# Interface swaps in an antibody Fv modelled against a DUF7683 protein

A strand cysteine, among aromatic and acidic side chains, marked the site on the target, a DUF7683 domain-containing protein from Vibrionaceae. Nothing was assayed: all structures and binding outcomes were computed.

Target: MFELEFFDKETEELLEERTLSALTNEDVYRIFGFHLEGNCADVDFEQLKQIESIVGGSFNREGRDVFICEVQG

Starting Fv: VH: QVQLVQSGAEVKKPGSSVKVSCKASGGYFRLFSSHWVRQAPGQGLEYLGYIKLFALSSNYNEKFKGRVTITADKSTSTAYMELSSLRSEDTAVYYCARRDERIGGDDSEYWGQGTMVTVSS VL: DVVMTQSPLSLPVTLGQPASISCRSSQSLVDSYGDTMLYWFQQRPGQSPRRLIYKVSNRDSGVPDRFSGSGSGTDFTLKISRVEAEDVGVYYCMQAVDDLLTFGQGTKLEIK

Predicted complex (target, then binder):
Amino acid sequence: MFELEFFDKETEELLEERTLSALTNEDVYRIFGFHLEGNCADVDFEQLKQIESIVGGSFNREGRDVFICEVQG
Amino acid sequence: QVQLVQSGAEVKKPGSSVKVSCKASGGYFRLFSSHWVRQAPGQGLEYLGYIKLFALSSNYNEKFKGRVTITADKSTSTAYMELSSLRSEDTAVYYCARRDERIGGDDSEYWGQGTMVTVSS
Amino acid sequence: DVVMTQSPLSLPVTLGQPASISCRSSQSLVDSYGDTMLYWFQQRPGQSPRRLIYKVSNRDSGVPDRFSGSGSGTDFTLKISRVEAEDVGVYYCMQAVDDLLTFGQGTKLEIK
């Protein structure tokens, strides 16, 4: 299972978490070029757009650092 | 810059337990793993185990399994190492370290100042 | 478990001369992403360990360029091109290819 983690760039405080129930291991490999294997990775603008196209909606990236993490999965 | 501050030195009797804390100032707490290492006087570095802070999952060096417990409190950015059934051989400086284990991350790594634990009767 | 073996364990060096420390692992340190997870630490007398080199050859910030790391697979080397008095201490290699880290035995560098 995957989660997006949004941190304030200035304070480094966690601002938002979003569970990505629709995202599969195959989606992650296609988007990032690797499997997370229980770890986290940076999410750039293009990768975030690809995630949005799969899970729906739009994520606020302004002033934030974005990471994807694999948990229990 | 992330700083790791450990709890103060402790003197313990054999058979008791010790719990050492390691608090981080700043950084992306959940994106790090917290590792624990000890060093007996005049000896090398010995690994105890870790906790992955995003999943709160831990694992231990087999030598210490059953005696060591590593936990974390994300609300206070603090990791803990508890060692039970203390013996004189457990006398050592205990270090915590935080390692960025993000794929493609910046490889940052931070060490605490160490905590002297003395086990004597 | 990955076993890390250093040599020599004691290294007396004349000030200004080069020093070389070898580290051998019991298995490949290449992870599933292609990185070689070998690290070097320095511990000066009375101090906490300080990372010098990450992923074989990358110097940490503030580490002098007289320190260099090299190697691949299971064979790794830390070199100091010109030993200075401040380099006295114990040097450790460490693997991080799996979740449970392991250290070499340490190499004590002394000025003779």
């Amino acid at each position: 299972m995957f989660e997006l983690e949004f941190f304030d760039k200035e304070t480094e405080e966690l601002l938002e978490e979003r569970t990505l129930s629709a995202l599969t291991n195959e989606d992650v490999y296609r988007i990032f070029g690797f499997h997370l294997e229980g770890n986290c990775a940076d999410v750039d603008f293009e990768q975030l757009k690809q995630i949005e196209s799969i899970v729906g909606g739009s994520f606020n990236r302004e002033g934030r650092d974005v990471f994807i993490c694999e948990v229990q999965g | 810059q992330v700083q790791l501050v450990q709890s103060g030195a402790e003197v313990k009797k054999p058979g008791s337990s010790v719990k050492v804390s390691c608090k981080a100032s700043g950084g992306y707490f959940r994106l790090f793993s917290s590792h624990w290492v000890r060093q007996a006087p005049g000896q090398g570095l010995e690994y105890l185990g870790y906790i992955k802070l995003f999943a709160l999952s831990s694992n231990y060096n087999e030598k210490f399994k059953g005696r060591v417990t590593i936990t974390a409190d994300k609300s206070t950015s603090t990791a803990y190492m508890e060692l039970s059934s203390l013996r004189s051989e457990d006398t050592a400086v205990y270090y915590c370290a935080r390692r960025d284990e993000r794929i493609g991350g910046d490889d940052s790594e931070y060490w605490g100042q160490g905590t002297m634990v003395t086990v004597s009767s | 478990d990955v076993v890390m073996t250093q040599s020599p364990l004691s290294l007396p060096v004349t000030l200004g001369q080069p020093a070389s420390i070898s580290c051998r692992s019991s298995q490949s340190l290449v992870d599933s992403y292609g990185d070689t997870m070998l690290y070097w630490f320095q511990q000066r007398p009375g101090q906490s360990p300080r990372r010098l080199i990450y992923k074989v050859s990358n110097r940490d910030s503030g580490v002098p360029d007289r320190f260099s790391g090299s190697g691949s697979g299971t064979d790794f080397t830390l070199k100091i091109s010109r030993v200075e008095a401040e380099d006295v201490g114990v040097y450790y290699c460490m693997q991080a290819v799996d979740d449970l880290l392991t250290f070499g035995q340490g190499t004590k560098l002394e000025i003779k």

Numbering ran sequentially along each chain, not by an antibody scheme. Binder residues are labelled heavy-chain or light-chain; all others belong to the target. Initially, CDR-H1 lay against Phe7 and Phe67, CDR-H2 and CDR-H3 met at Cys40, and CDR-L1 reached Phe34. Each step was made from, and compared with, the best design so far, called the template.

## 1. Heavy-chain Y28R + I103W

In a word, the prediction for Y28R + I103W was worse. Heavy-chain Arg28 lost the tyrosine's hydrogen bond to Asp65. Heavy-chain Trp103 kept Phe34 but gave up Leu36, Asn39 and the backbone hydrogen bond with Cys40, suggesting that the indole fitted poorly.

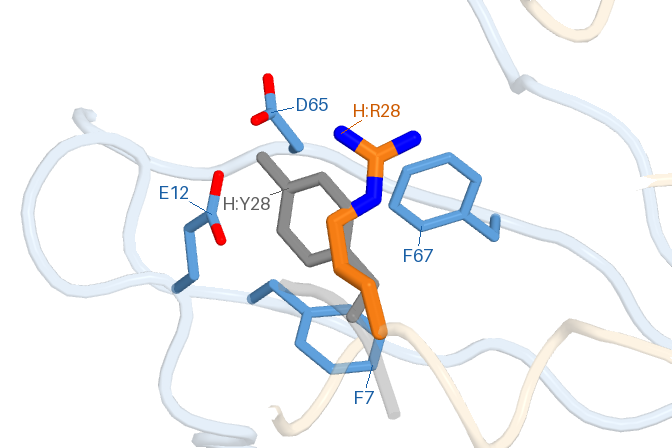
Heavy-chain Y28R (old side chain gray, new orange) beside target Phe7, Glu12, Asp65 and Phe67 (blue). Dashes in these pictures mark polar contacts in a single prediction; the text goes by what most predictions agree on, which may be fewer bonds.

## 2. Heavy-chain K52S + F54V

With K52S + F54V applied, predicted binding went down. Heavy-chain Lys52 had only grazed Gly38 and Asn39, and serine made no lasting contact. Heavy-chain Val54 retained Asn39 and Cys40 but lost Gly38. The smaller side chains may have left this loop poorly covered, despite new contacts elsewhere.

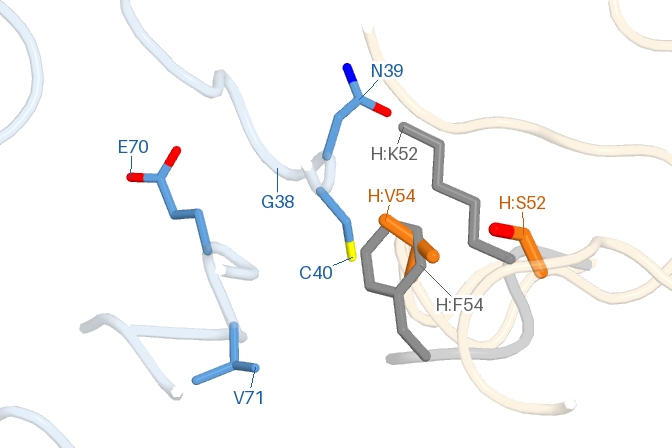
Heavy-chain K52S + F54V with target Gly38, Asn39 and Cys40.

## 3. Heavy-chain R102W + light-chain S32G

The R102W + S32G variant was expected to bind less tightly than the template. Heavy-chain Arg102 had rested on Cys40 and Phe67 and paired with Asp42, while light-chain Ser32 had brushed Glu37. The variant could not be placed reliably, although tryptophan could not have supplied that salt bridge.

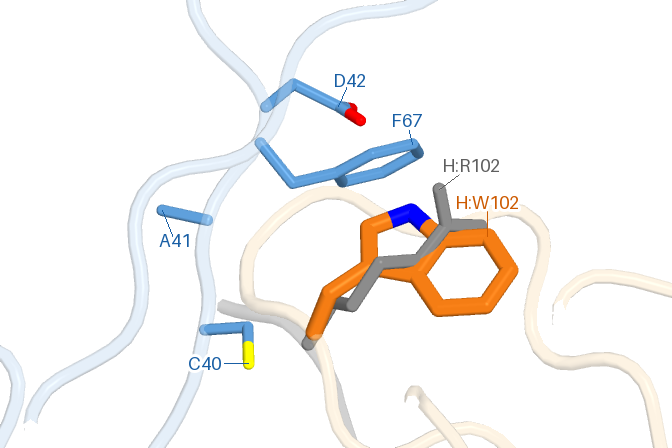
Heavy-chain R102W with target Cys40, Asp42 and Phe67.

## 4. Heavy-chain Y28L + L31Q

The computed outcome for Y28L + L31Q, relative to the template, was a loss. Heavy-chain Tyr28 and Leu31 had both lain against Phe7 and Phe67. No dependable arrangement emerged for the variant; a polar amide plausibly suited this aromatic patch poorly, and leucine lacked the tyrosine's hydroxyl for Asp65.

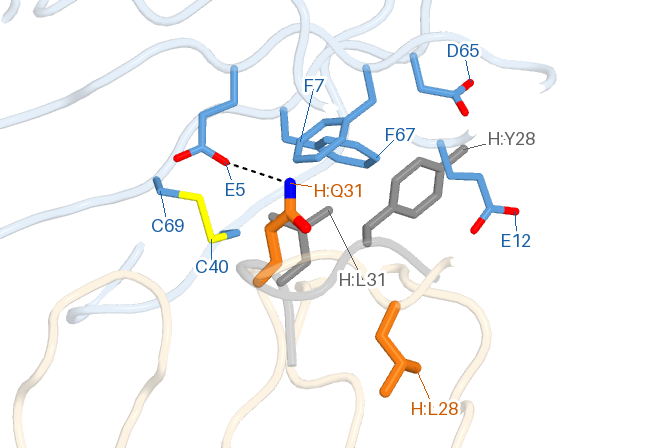
Heavy-chain Y28L + L31Q with target Phe7, Asp65 and Phe67.

## 5. Heavy-chain R102W + light-chain Y33I

R102W + Y33I made for a worse predicted binder. Heavy-chain Trp102 still covered Cys40 and Phe67, but the Asp42 salt bridge was gone. Light-chain Ile33 kept neither the tyrosine's contact with Phe34 nor its hydrogen bond to the His35 backbone. Either loss could have mattered.

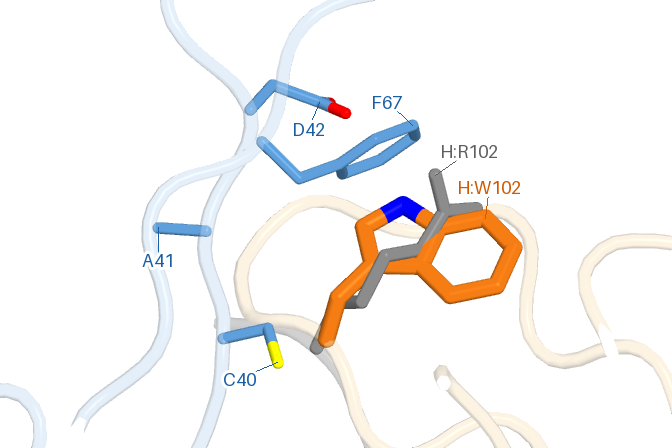
Heavy-chain R102W beside target Cys40, Ala41, Asp42 and Phe67.

## 6. Heavy-chain Y28R + E101Q

For Y28R + E101Q, the computed verdict was a gain. Heavy-chain Arg28 preserved the tyrosine's packing and formed salt bridges with Glu12 and Asp65, both absent in step 1, although heavy-chain Gly27 lost its bond to Glu12. Heavy-chain Gln101, like the glutamate, scarcely met the target, but removing a negative charge may have helped near an acidic surface. Both swaps entered the template, their contributions unresolved.

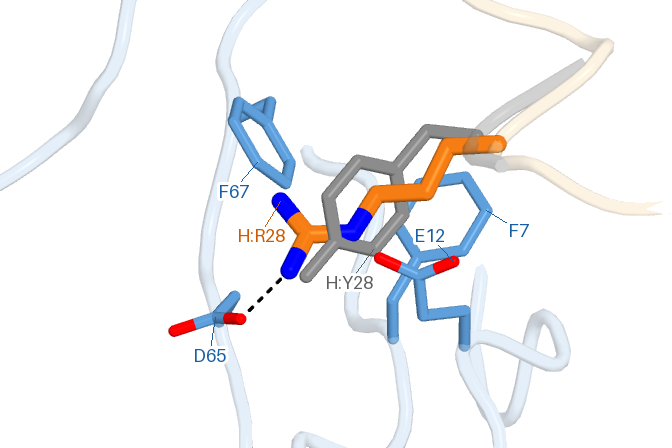
Heavy-chain Y28R with target Phe7, Glu12, Asp65 and Phe67.

## 7. Heavy-chain K52S + R102G + light-chain S32R

In short, the prediction for K52S + R102G + S32R was far worse. In the template, heavy-chain Arg102 had paired with Asp42, light-chain Ser32 had hydrogen-bonded to Glu37, and heavy-chain Lys52 had skimmed the Glu37 loop. No reliable complex was obtained, so the missing heavy-chain arginine remained only a plausible cause.

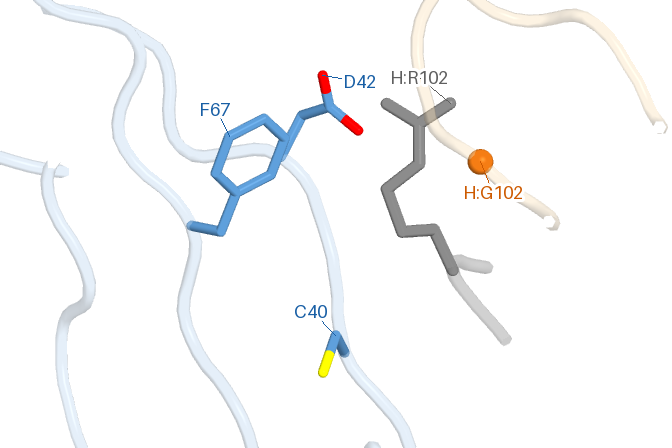
Heavy-chain R102G, overlaid on the template's pose, with target Cys40, Asp42 and Phe67.

## 8. Heavy-chain R28F + Q101H + light-chain Y33M

Once R28F + Q101H + Y33M was introduced, modelled binding fell. Heavy-chain Phe28 kept Phe7 and Glu12 but lost Phe67 and both salt bridges. Light-chain Met33 hardly reached Phe34 and dropped the hydrogen bonds to the His35 and Leu36 backbone. A new bond from heavy-chain His101 to Asn39 apparently did not compensate.

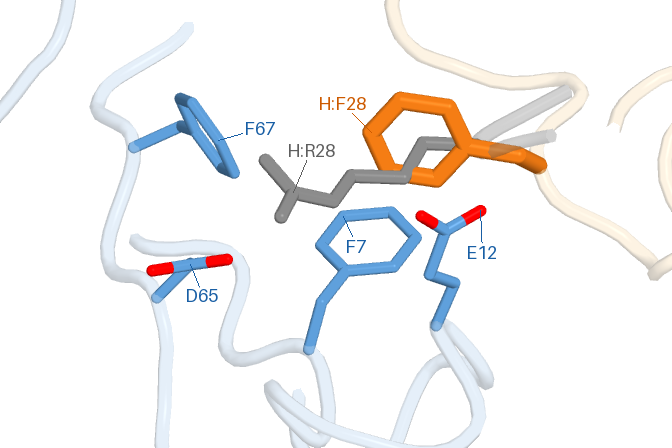
Heavy-chain R28F with target Phe7, Glu12, Asp65 and Phe67.

## 9. Heavy-chain A55S + I103W

The A55S + I103W variant was predicted to hold the target less tightly. Heavy-chain Ser55 gained hydrogen bonds to the Gly38 and Glu70 backbone. Heavy-chain Trp103 exchanged Leu36 and Asn39 for Ala41, while light-chain Tyr33 lost Phe34 and His35, suggesting that the indole crowded its neighbour.

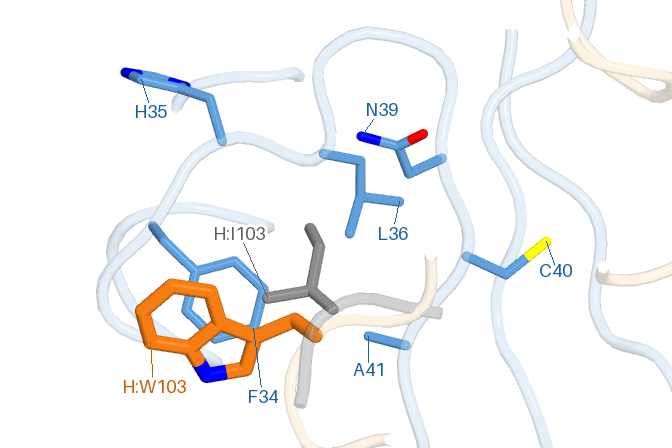
Heavy-chain I103W with target Phe34, His35, Leu36 and Ala41.

## 10. Heavy-chain R30K + I103W

Against the template, the modelled result of R30K + I103W was a loss. Heavy-chain Lys30 preserved the salt bridges to Glu5 and Glu17 but left Leu14. Heavy-chain Trp103 kept the Cys40 backbone bond yet again lost Leu36 and Asn39, a shared defect that might explain all three variants carrying it.

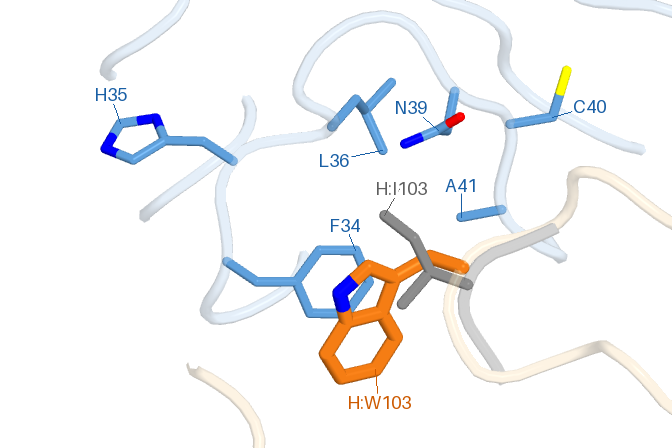
Heavy-chain I103W with target Phe34, Leu36, Asn39 and Cys40.

## 11. Heavy-chain R30K + L53H + F54H

R30K + L53H + F54H yielded a better predicted binder. Heavy-chain Phe54 had lain against Cys69 and Val71 in this template; histidine contacted Asn39, Cys40 and Cys69 and hydrogen-bonded to the Glu70 backbone. Heavy-chain Lys30 kept the arginine's partners, and heavy-chain position 53 stayed without steady contact. A polar ring may have suited the exposed backbone, though no swap was isolated. All three were carried forward.

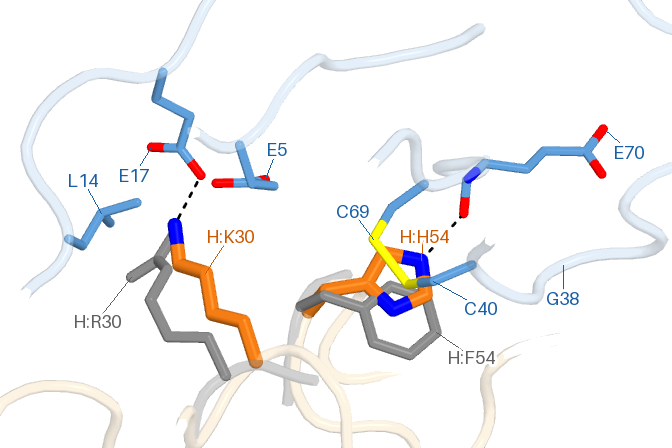
Heavy-chain R30K + F54H with target Glu5, Glu17, Cys40, Cys69 and Glu70.

## 12. Heavy-chain G27N + L31F

The computed verdict on G27N + L31F was a large loss. Heavy-chain Asn27 added a hydrogen bond to the Glu12 backbone, while heavy-chain Phe31 retained Phe67 but lost Cys40. A bulky ring or the loss of glycine's flexibility might have strained the loop; the contacts alone did not explain so steep a drop.

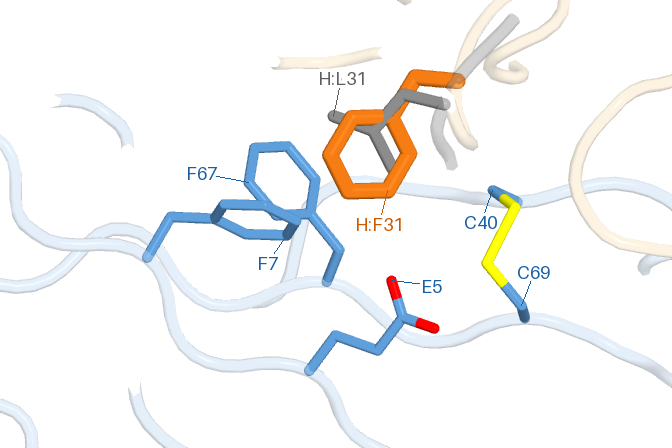
Heavy-chain L31F with target Phe7, Cys40 and Phe67.

## 13. Heavy-chain R28Y + K30R

Put in one word, the prediction for R28Y + K30R was worse. Heavy-chain Tyr28 packed well but replaced the Glu12 and Asp65 salt bridges with a hydrogen bond to Asp65. Heavy-chain Arg30 gained a bridge to Glu3 and left Leu14. As in step 8, positive charge at heavy-chain position 28 appeared useful.

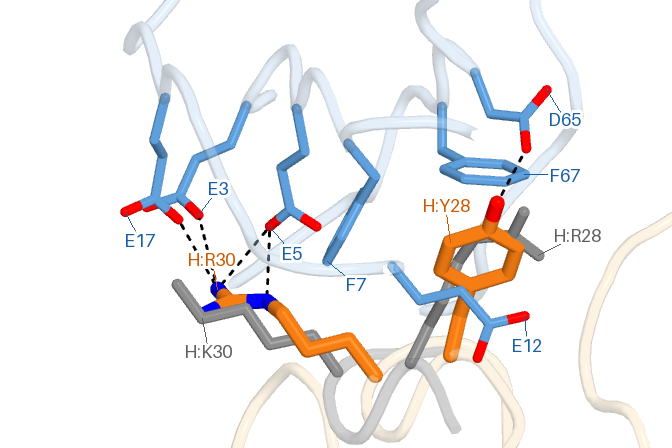
Heavy-chain R28Y + K30R with target Glu3, Glu5, Glu12, Glu17 and Asp65.

## 14. Heavy-chain H54W + A55S

With H54W + A55S in place, predicted binding went up. Heavy-chain Trp54 kept the histidine's contacts and added packing and a backbone hydrogen bond at Gly38. Heavy-chain Ser55 settled against Val71, where alanine had only grazed Glu70, and heavy-chain Lys30 reached Glu3. The larger ring may have filled the space beside the cysteines more fully. Both swaps joined the template.

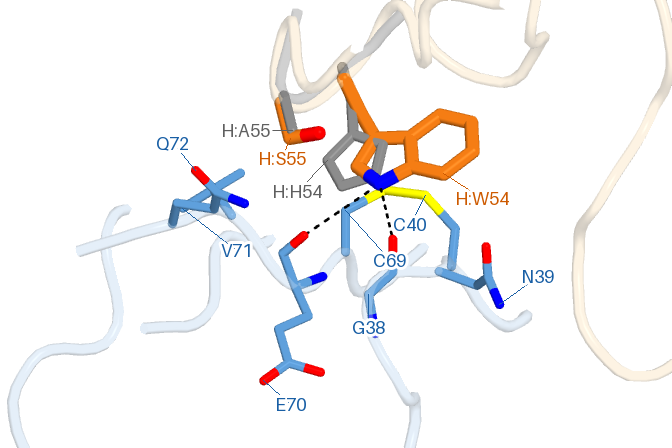
Heavy-chain H54W + A55S with target Gly38, Cys40, Cys69, Glu70 and Val71.

## 15. Heavy-chain R28H + R102G

The R28H + R102G variant was expected to bind far less tightly. Heavy-chain His28 bonded to the Glu12 backbone but lost Asp65 and Phe67. Heavy-chain Gly102 lost Asp42 and Phe67 and merely brushed Cys40. Removing salt bridges and packing together probably accounted for the decline.

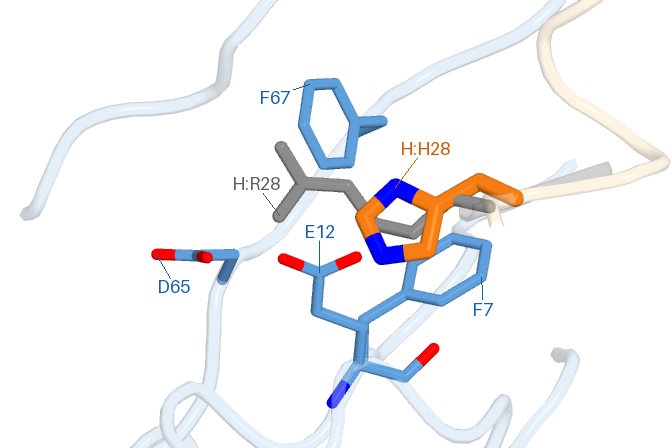
Heavy-chain R28H with target Phe7, Glu12, Asp65 and Phe67.

## 16. Heavy-chain L31P + R102Q + I103N

The predicted outcome of L31P + R102Q + I103N, beside the template, was a large loss. Heavy-chain Gln102 held none of the arginine's contacts, and heavy-chain Asn103 bonded to the Cys40 backbone but abandoned Phe34 and Leu36. Heavy-chain Pro31 kept the leucine's partners and added Cys69, so the contacts pointed toward CDR-H3, although proline could also have strained CDR-H1.

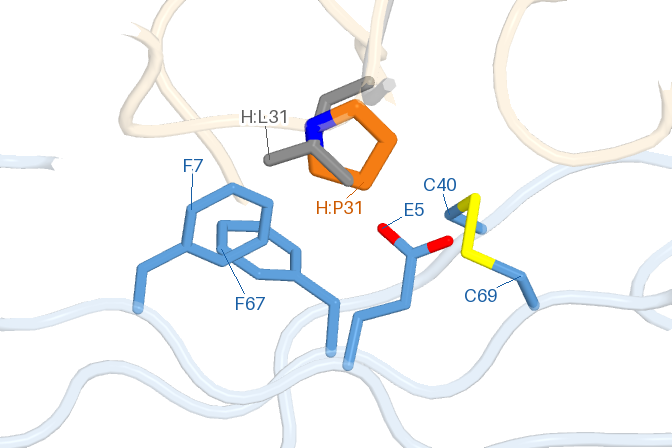
Heavy-chain L31P with target Phe7, Cys40, Phe67 and Cys69.

## Final design and target preferences

The step 14 design was best overall and was predicted to bind far better than the start. It carried heavy-chain Y28R + R30K + L53H + F54W + A55S + E101Q.

Final Fv: VH: QVQLVQSGAEVKKPGSSVKVSCKASGGRFKLFSSHWVRQAPGQGLEYLGYIKHWSLSSNYNEKFKGRVTITADKSTSTAYMELSSLRSEDTAVYYCARRDQRIGGDDSEYWGQGTMVTVSS VL: DVVMTQSPLSLPVTLGQPASISCRSSQSLVDSYGDTMLYWFQQRPGQSPRRLIYKVSNRDSGVPDRFSGSGSGTDFTLKISRVEAEDVGVYYCMQAVDDLLTFGQGTKLEIK

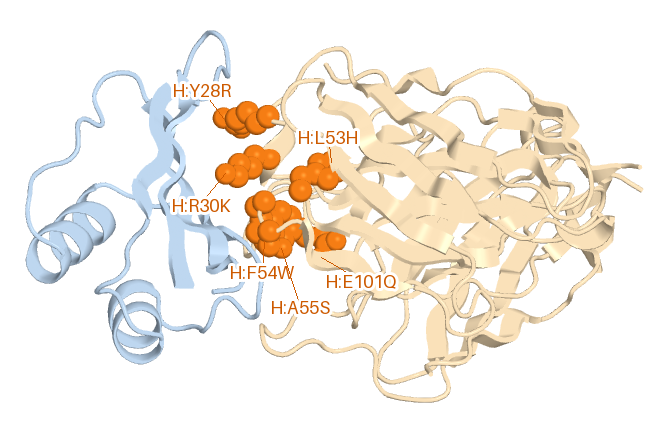
The final complex, with the target pale blue, the binder pale orange and side chains differing from the start as orange spheres.

The final interface was modelled with confidence, but because swaps always came in groups, individual preferences remained inferences. The predictions favored long, positive side chains opposite the acids: heavy-chain Arg28 at Asp65, heavy-chain Lys30 at Glu3, Glu5 and Glu17, and heavy-chain Arg102 at Asp42. Both arginines also covered Phe67. Medium aliphatic residues suited the hydrophobic patches, with heavy-chain Leu31 on Phe7, Cys40 and Phe67, and heavy-chain Ile103 on Phe34 and Leu36. Hydrogen-bonding aromatics suited exposed backbone: heavy-chain Trp54, accompanied by heavy-chain Ser55, at Gly38 and Glu70, and light-chain Tyr33 at His35 and Leu36.

The predictions disfavored designs that replaced either arginine, put tryptophan or asparagine at heavy-chain position 103, put glutamine, phenylalanine or proline at heavy-chain position 31, or removed light-chain Tyr33, even when new hydrogen bonds formed elsewhere.